The target is a metallophosphoesterase, possibly a single domain of it.

Target sequence: MLVLGDAHASDTARRETLLAIYRALEPEYVVQAGDLELYDPPAPTWFIAGNNEDLDVIEALRAGEEPPTRVTATLLASTAATVDGWRVAGLSGNYAPTKYDCTRTELEGDRRRHFTHEDVERAATLSDVDILVTHEAPTGLLSYGYDPGCEHIDGLLETLSPALCLVGHHHRHRETEIDGTRVVSLAPAWERYYTLEGDPDGFSLETTDHDCGPHTGAAGTRPQ

Starting minibinder: MIPLTAEALQTKQDAVRKAIERGDADDELLKAIREVSADWRAGRHVFTKKQFAILQDAHNDQL

Here is the predicted structure of the unmutated complex.
């Protein structure tokens, strides 16, 4: 299974890098951790929404309605699917503490990018989750001189007890273990891709550096 | 904990207020979040949970 962090495919150079990964690897299964911005990828792809998405597309997919563009990727929005023999669950959206207690219908405009308490509660009801994919991190994984971790992700990890948790958003490769769950913050797809091999009882997640890809004409664009 | 002078406290409150008004993803926003976090760790609680939530919204939205 191919695993990808943030892609930002609305940017032309980053889109070309993402498509080069798909062409080079010809993957059968892709799991992507948000900020995708390309919804017709050339291989079977399961993704979560990040904070940088086409919200009209994402909201149509959440509602089970016809999206305004061609979509072949599968959104995981407090839902699960079997991907390459793994039960993969996703929580779509980013965390806005001031909006968490809203209902989905109270979110307007750009606020539709956020997950709410209802989305987390629904995700917490999923069973037999091997992999949890979230855009936001749990506490204890990352630092900006403060811990950006979301306590509601901590609660999901405790409830679901997956073998693996994949995190986007922060553009940094970091790993930790929380109560038997391996938690990995993914570097962005324009820097690395990841390969997951094995099963929940014994697996490896390997990283491969892209080494700047086709967008490197602009120096020093590596994320923090 | 070492008490803050009235001048030092006003400076911190002004910086947090300005960061909230801007809502911009910059070094001043991140500095304001760190100040609020440090205040709570020191047990002062000069800043509210609502002020922290507003700063977090802005930082999370820029990533």
């Amino acid at each position: 299974m191919l695993v990808l962090g943030d892609a930002h495919a609305s940017d032309t150079a980053r889109r070309e890098t993402l498509l080069a990964i798909y062409r080079a690897l010809e993957p059968e299964y892709v799991v992507q951790a948000g900020d995708l911005e390309l919804y017709d990828p050339p291989a079977p792809t399961w993704f979560i929404a990040g904070n940088n998405e086409d919200l009209d597309v994402i909201e149509a997919l959440r509602a089970g309605e016809e999206p305004p563009t061609r979509v072949t990727a599968t959104l995981l929005a407090s839902t699960a699917a079997t991907v390459d023999g793994w039960r993969v669950a996703g929580l779509s959206g980013n965390y806005a503490p001031t909006k968490y207690d809203c209902t989905r219908t109270e979110l307007e405009g750009d606020r539709r990018r956020h997950f709410t308490h209802e989305d987390v509660e629904r995700a917490a009801t999923l069973s037999d989750v091997d992999i949890l994919v979230t855009h936001e991190a749990p506490t204890g994984l990352l630092s900006y001189g403060y811990d950006p971790g979301c306590e509601h992700i901590d609660g999901l990890l405790e409830t679901l007890s997956p073998a693996l948790c994949l995190v986007g958003h922060h553009h940094r490769h970091r790993e930790t273990e929380i109560d038997g769950t391996r938690v990995v913050s993914l570097a962005p797809a324009w820097e690395r891709y990841y390969t997951l091999e094995g099963d929940p009882d014994g697996f490896s997640l390997e990283t491969t550096d892209h080494d700047c890809g086709p967008h490197t004409g602009a120096a020093g664009t590596r994320p923090q | 904990m070492i008490p803050l002078t009235a001048e030092a406290l006003q400076t911190k409150q002004d910086a947090v207020r300005k960061a909230i008004e801007r809502g911009d993803a910059d070094d001043e926003l991140l500095k304001a979040i760190r100040e609020v976090s440090a205040d709570w760790r020191a047990g002062r609680h000069v800043f509210t949970k609502k002020q922290f939530a507003i700063l977090q919204d802005a930082h999370n939205d820029q990533l």

All structures and binding effects described here come from computer predictions, not from measurements.

## Design 1: L30F

L30, in the binder's second helix, packs against the target's Y146. With phenylalanine there, the design is predicted to bind more weakly. It has no reliable pose to inspect, but the larger, stiffer ring may not fit where leucine does. The starting design remains the running best.

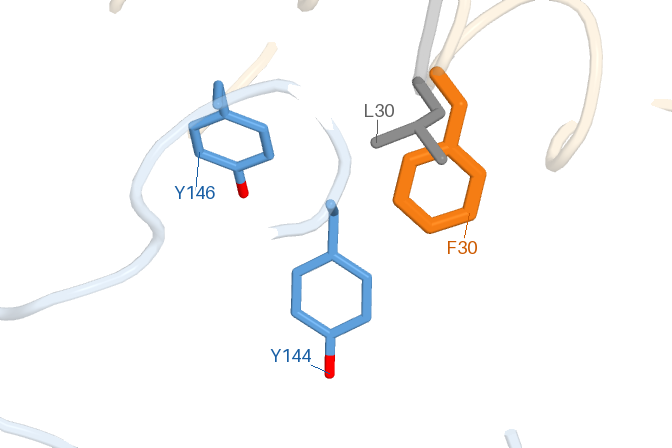
L30F laid onto the earlier design's pose near Y144 and Y146, with the old side chain gray, the new one orange and target residues blue. These views use one predicted model apiece and draw its polar contacts as dashes; the discussion ignores those that don't recur across predictions.

## Design 2: R17A

R17, in the first helix, makes no lasting contact with the target. The swap to alanine is predicted to tighten binding, and this design becomes the running best. A17 makes no steady contact either, but the backbone of binder N60 gains a hydrogen bond to target N94. The effect is probably indirect, perhaps through alanine's preference for helices.

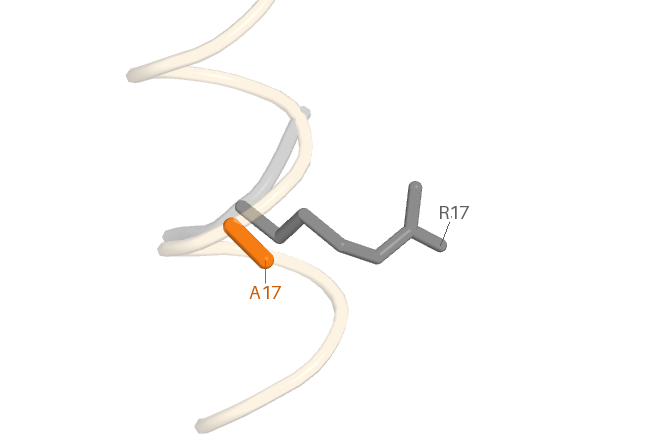
R17A, with no target residue close enough to draw.

## Design 3: D57Q

D57, in the third helix, packs on the target's A96 and T98 and hydrogen-bonds to both the backbone and side chain of T98. The glutamine version is predicted to bind far more weakly, so D57 stays. No dependable pose emerges. Glutamine is longer and uncharged, and likely cannot reproduce the short aspartate's grip on this loop.

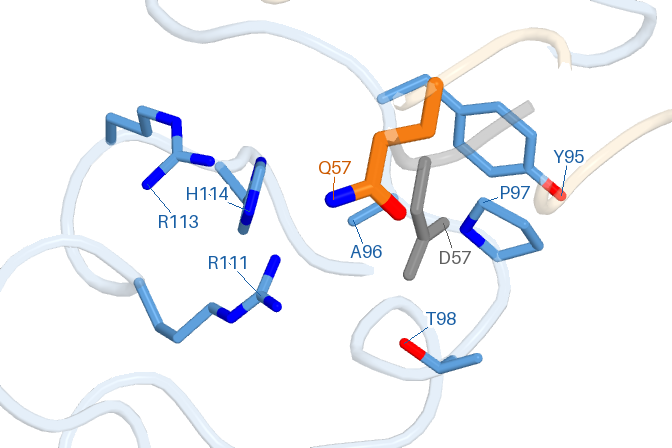
D57Q with target residues Y95 to T98, R111, R113 and H114.

## Design 4: Q62H

Q62, late in the third helix, only grazes the target's N51. Histidine here gives tighter predicted binding and joins R17A in the running best.

H62 just brushes N51 and R113, and the larger changes lie elsewhere. Binder T5 now hydrogen-bonds to the backbone of target G145, and binder E7 packs on Y144 and G145. Meanwhile, the binder's I33 and R34 lose their hold on that same loop. The gain may come from this handover from the second helix to the N-terminal end, though how histidine prompts it is unclear.

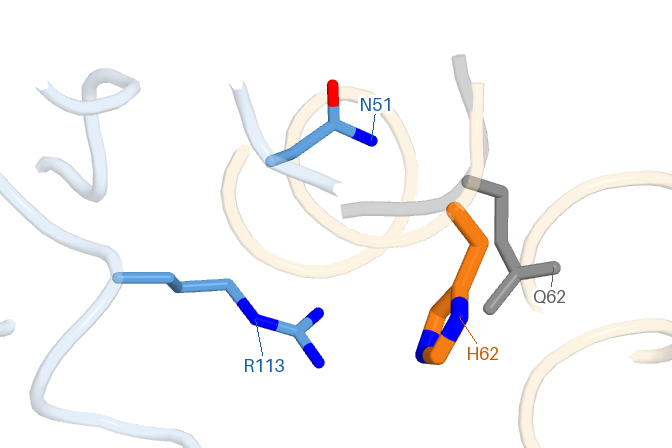
Q62H with target residues N51 and R113.

## Design 5: K12F

K12, in the first helix, packs against the target's Y146 and hydrogen-bonds to it. With phenylalanine, the design is predicted to bind far more tightly, and it takes over as the running best.

F12 gives up the hydrogen bond but still packs on Y146. An aromatic ring plausibly suits the tyrosine better than a flexible, charged lysine, and may steady the whole pose. Elsewhere, binder T11 and Q56 gain hydrogen bonds to the target backbone at Y144 and P148, respectively, and binder D24 forms a salt bridge with target R111.

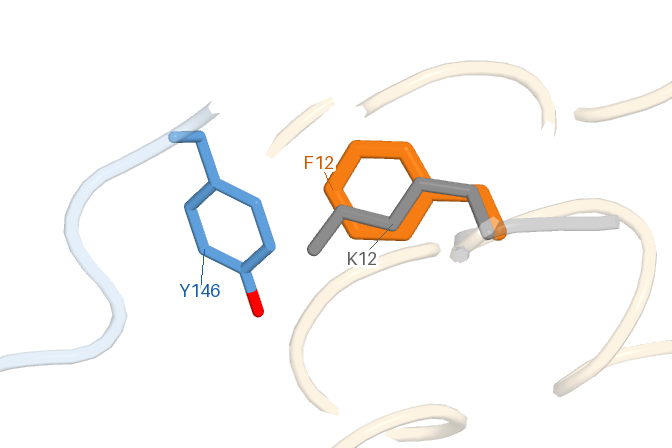
K12F with target residue Y146.

## Design 6: A53S

A53, in the third helix, lightly touches the target's P97 and T98. Serine leaves predicted binding about the same, and the swap is not kept. S53 skims the same residues, with no sign of a target partner for its hydroxyl.

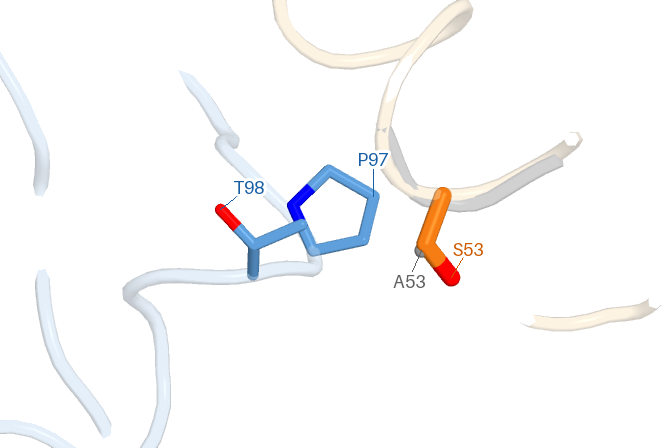
A53S with target residues P97 and T98.

## Design 7: I54Y

Next along the helix, I54 makes only glancing contact with the target's T98. The tyrosine design is predicted to bind about as tightly as the running best, which keeps I54. Y54 does pack on T98, but extra contact at the rim of the interface seems to be worth little.

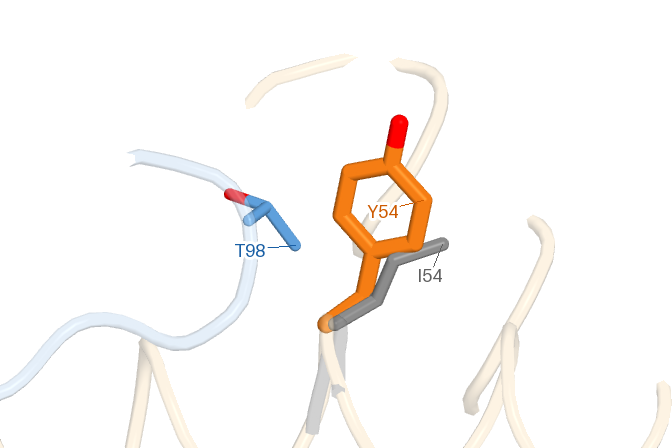
I54Y with target residue T98.

## Design 8: F52W

F52, also in the third helix, packs on the target's Y146. Tryptophan is predicted to weaken binding, so it is dropped.

W52 packs on P97 instead of Y146. Binder N60 picks up packing against target E136, but the hydrogen bonds from binder T11 to Y144 and binder L63 to N51 disappear, as does D24's salt bridge with R111. The bulkier ring probably cannot take phenylalanine's place and nudges the binder out of position.

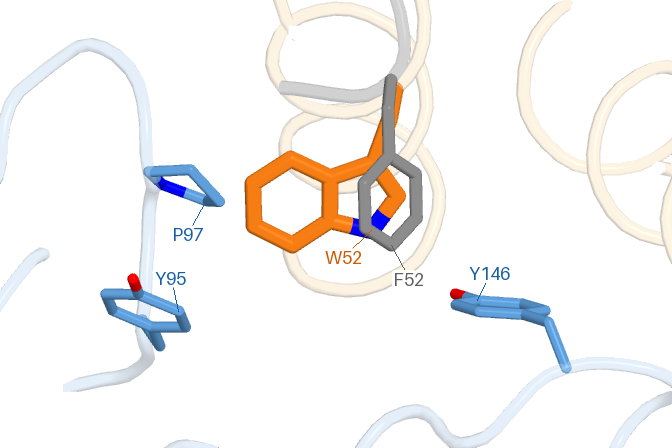
F52W with target residues Y95, P97 and Y146.

## Design 9: S37T

S37 sits in the second helix without a steady target contact. Predicted binding hardly moves with threonine, and the running best stands. T37 also stays clear of the target, so its extra methyl group has nothing there to pack on.

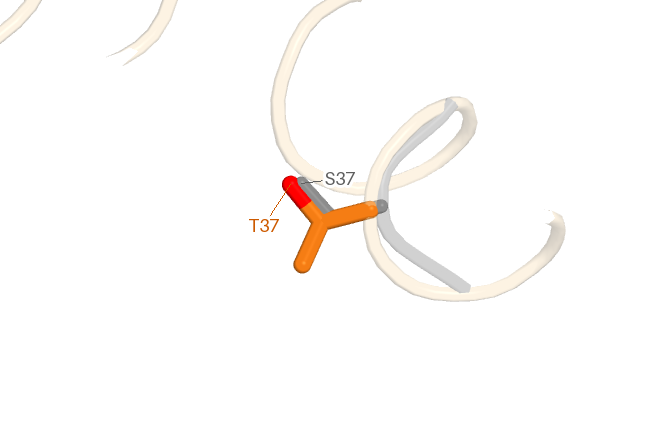
S37T, with no target residue near enough to show.

## Design 10: S37E

The same serine, away from the interface, now becomes a negatively charged glutamate. This design is expected to bind much like the running best and is set aside. Even the longer side chain finds no stable partner on the target.

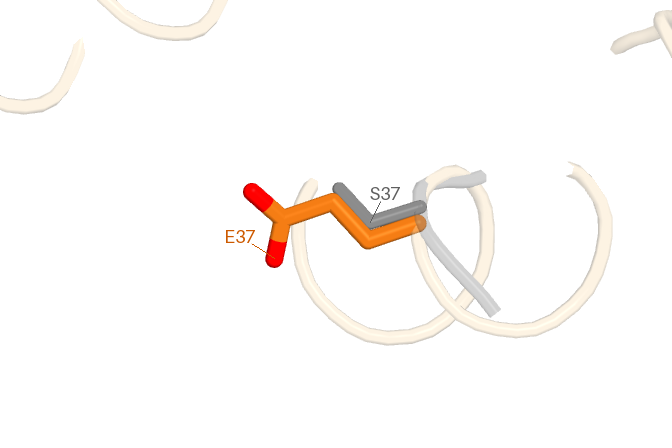
S37E, with no target residue within drawing range.

## Design 11: K50E

K50, in the third helix, has no persistent contact with the target. Reversing its charge makes no real difference to predicted binding, so lysine remains. E50 does not engage the target either, which likely explains why the sign of the charge matters so little.

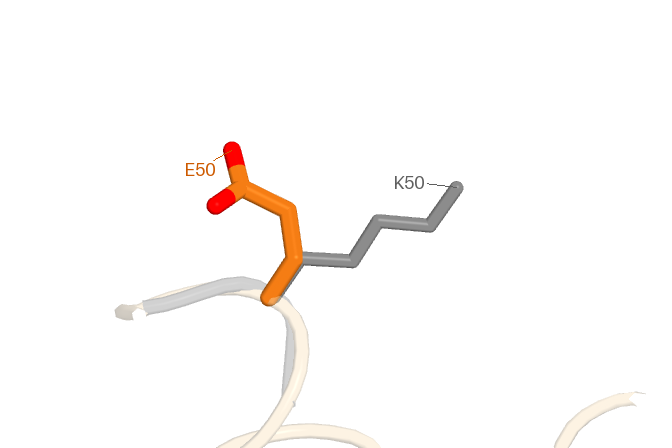
K50E, with no target residue close enough to draw.

## Design 12: A53D

Aspartate replaces the alanine that grazes the target's P97 and T98. Predicted binding holds level, and the running best is unchanged. D53 packs on P97, but a proline ring offers little to a charged group.

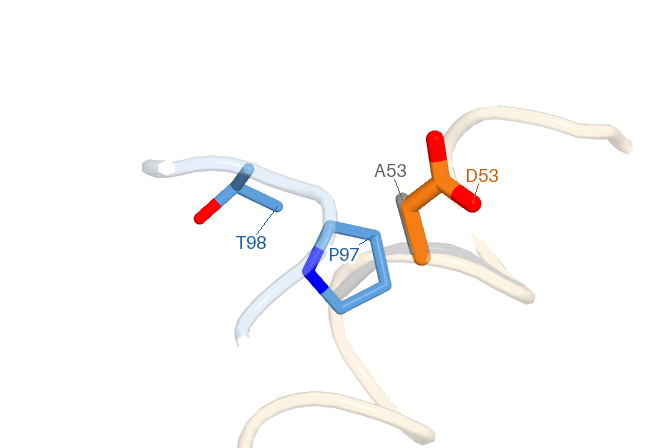
A53D with target residues P97 and T98.

## Design 13: D24Q

D24, in a binder loop, forms a salt bridge with the target's R111 but also lies near the like-charged D110. With glutamine, the design is predicted to bind about equally well, and D24 is retained. Q24 loses the salt bridge and hydrogen-bonds to D110. The lost attraction may be offset by the new bond and the relief from repulsion.

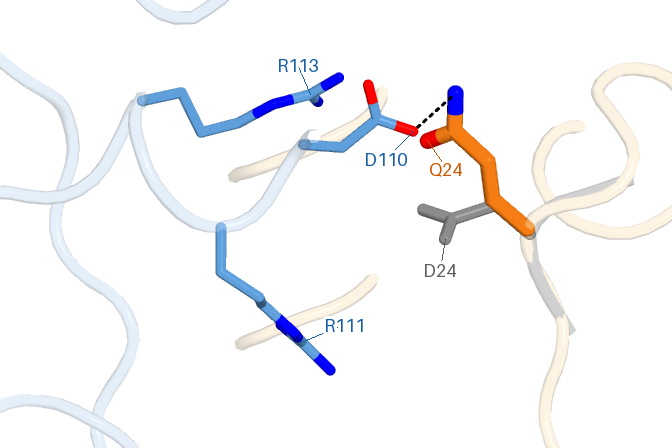
D24Q with target residues D110, R111 and R113.

## Design 14: H45K

H45 lies in a binder loop and makes no regular contact with the target. Lysine brings no clear change in predicted binding and is not carried forward. K45 likewise stays out of the interface, where its charge presumably has little influence.

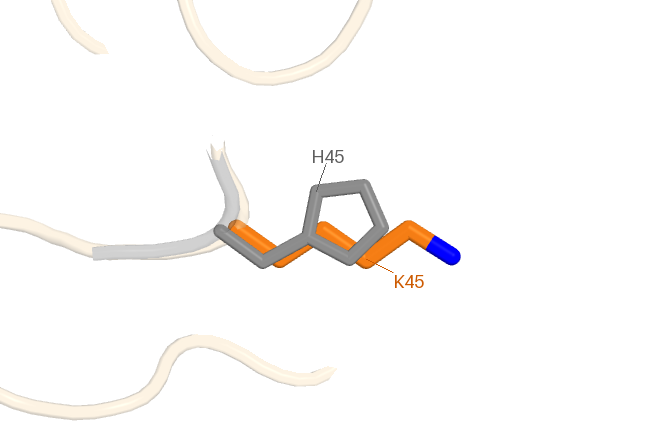
H45K, with no target residue near enough to show.

## Design 15: L63I

L63, the binder's C-terminal residue, packs on the target's Y144, H169 and H170, while its backbone hydrogen-bonds to N51. The isoleucine design is predicted to bind about as well, so leucine stays. I63 loses Y144 but keeps both histidines and the backbone bond, which appears to be enough.

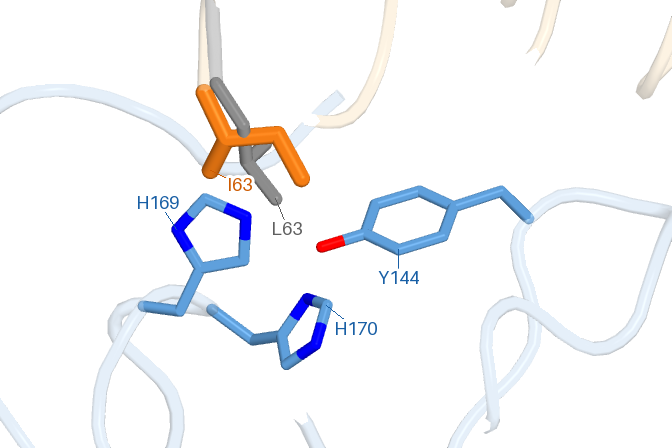
L63I with target residues Y144, H169 and H170.

## Design 16: A53G

Glycine removes the methyl group of A53, which sits lightly against the target's P97 and T98. The predicted effect on binding is negligible, and the swap is left out. G53 still grazes both residues, suggesting that the methyl contributes little.

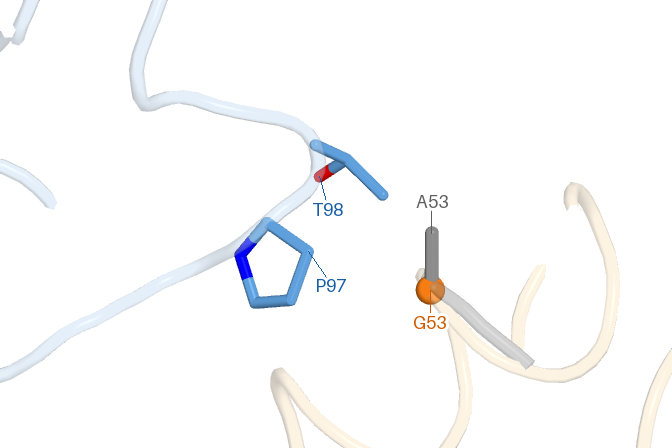
A53G with target residues P97 and T98.

## Design 17: A53K

A long, positively charged lysine replaces A53 at the edge of the target's P97 and T98. Predicted binding is again essentially unchanged, and alanine stays. K53 packs on P97 without evident benefit. Small, polar, acidic and basic residues all fare alike here, probably because the position is peripheral.

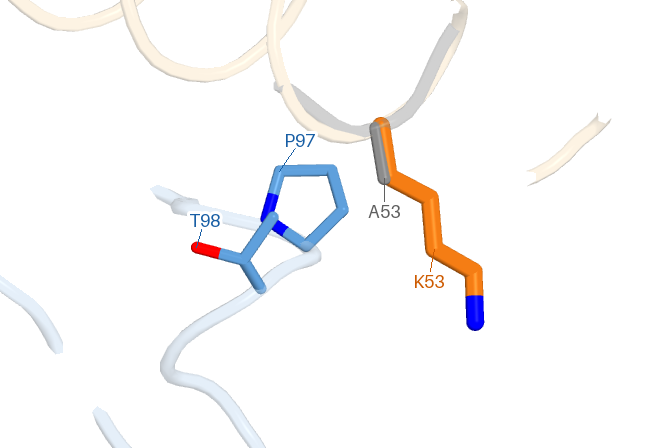
A53K with target residues P97 and T98.

## The best design

Design 5 is the best overall, carrying K12F + R17A + Q62H. It is predicted to bind far more tightly than the starting design, with a confidently modelled interface.

Final sequence: MIPLTAEALQTFQDAVAKAIERGDADDELLKAIREVSADWRAGRHVFTKKQFAILQDAHNDHL

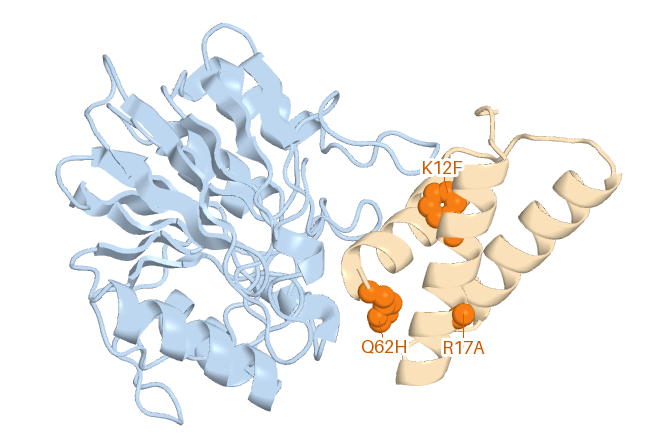
The whole final complex, with the target pale blue, the binder pale orange and the side chains that differ from the start as orange spheres.

## What this target wants

The predictions favor a binder that wraps the target's Y144 to Y146 loop. Phenylalanine at binder positions 12 and 52 packs on Y146, joined by A8, Q56 and H59, which also hydrogen-bonds to it. The small hydroxyl side chains of binder T5 and T11 bond to the loop's backbone. Size matters as well as aromatic character, since both F52W and L30F weaken predicted binding.

The rest of the interface is largely polar. The predictions favor a short, acidic side chain at binder position 57, against target T98, so avoid glutamine there. Binder N60 bonds to target N51, N94, Y95 and H169 through backbone atoms on one side or the other. Binder D61 pairs with R111 and hydrogen-bonds to N94 and H114. Neither position was varied, so their importance is inferred from contacts alone. At binder position 63, either leucine or isoleucine serves against H169 and H170.

Alanine at binder position 17 and histidine at 62 are also favored, apparently for indirect reasons. The swaps tried at 24, 37, 45, 50, 53 and 54 bring no predicted gain, even when they add packing at the rim.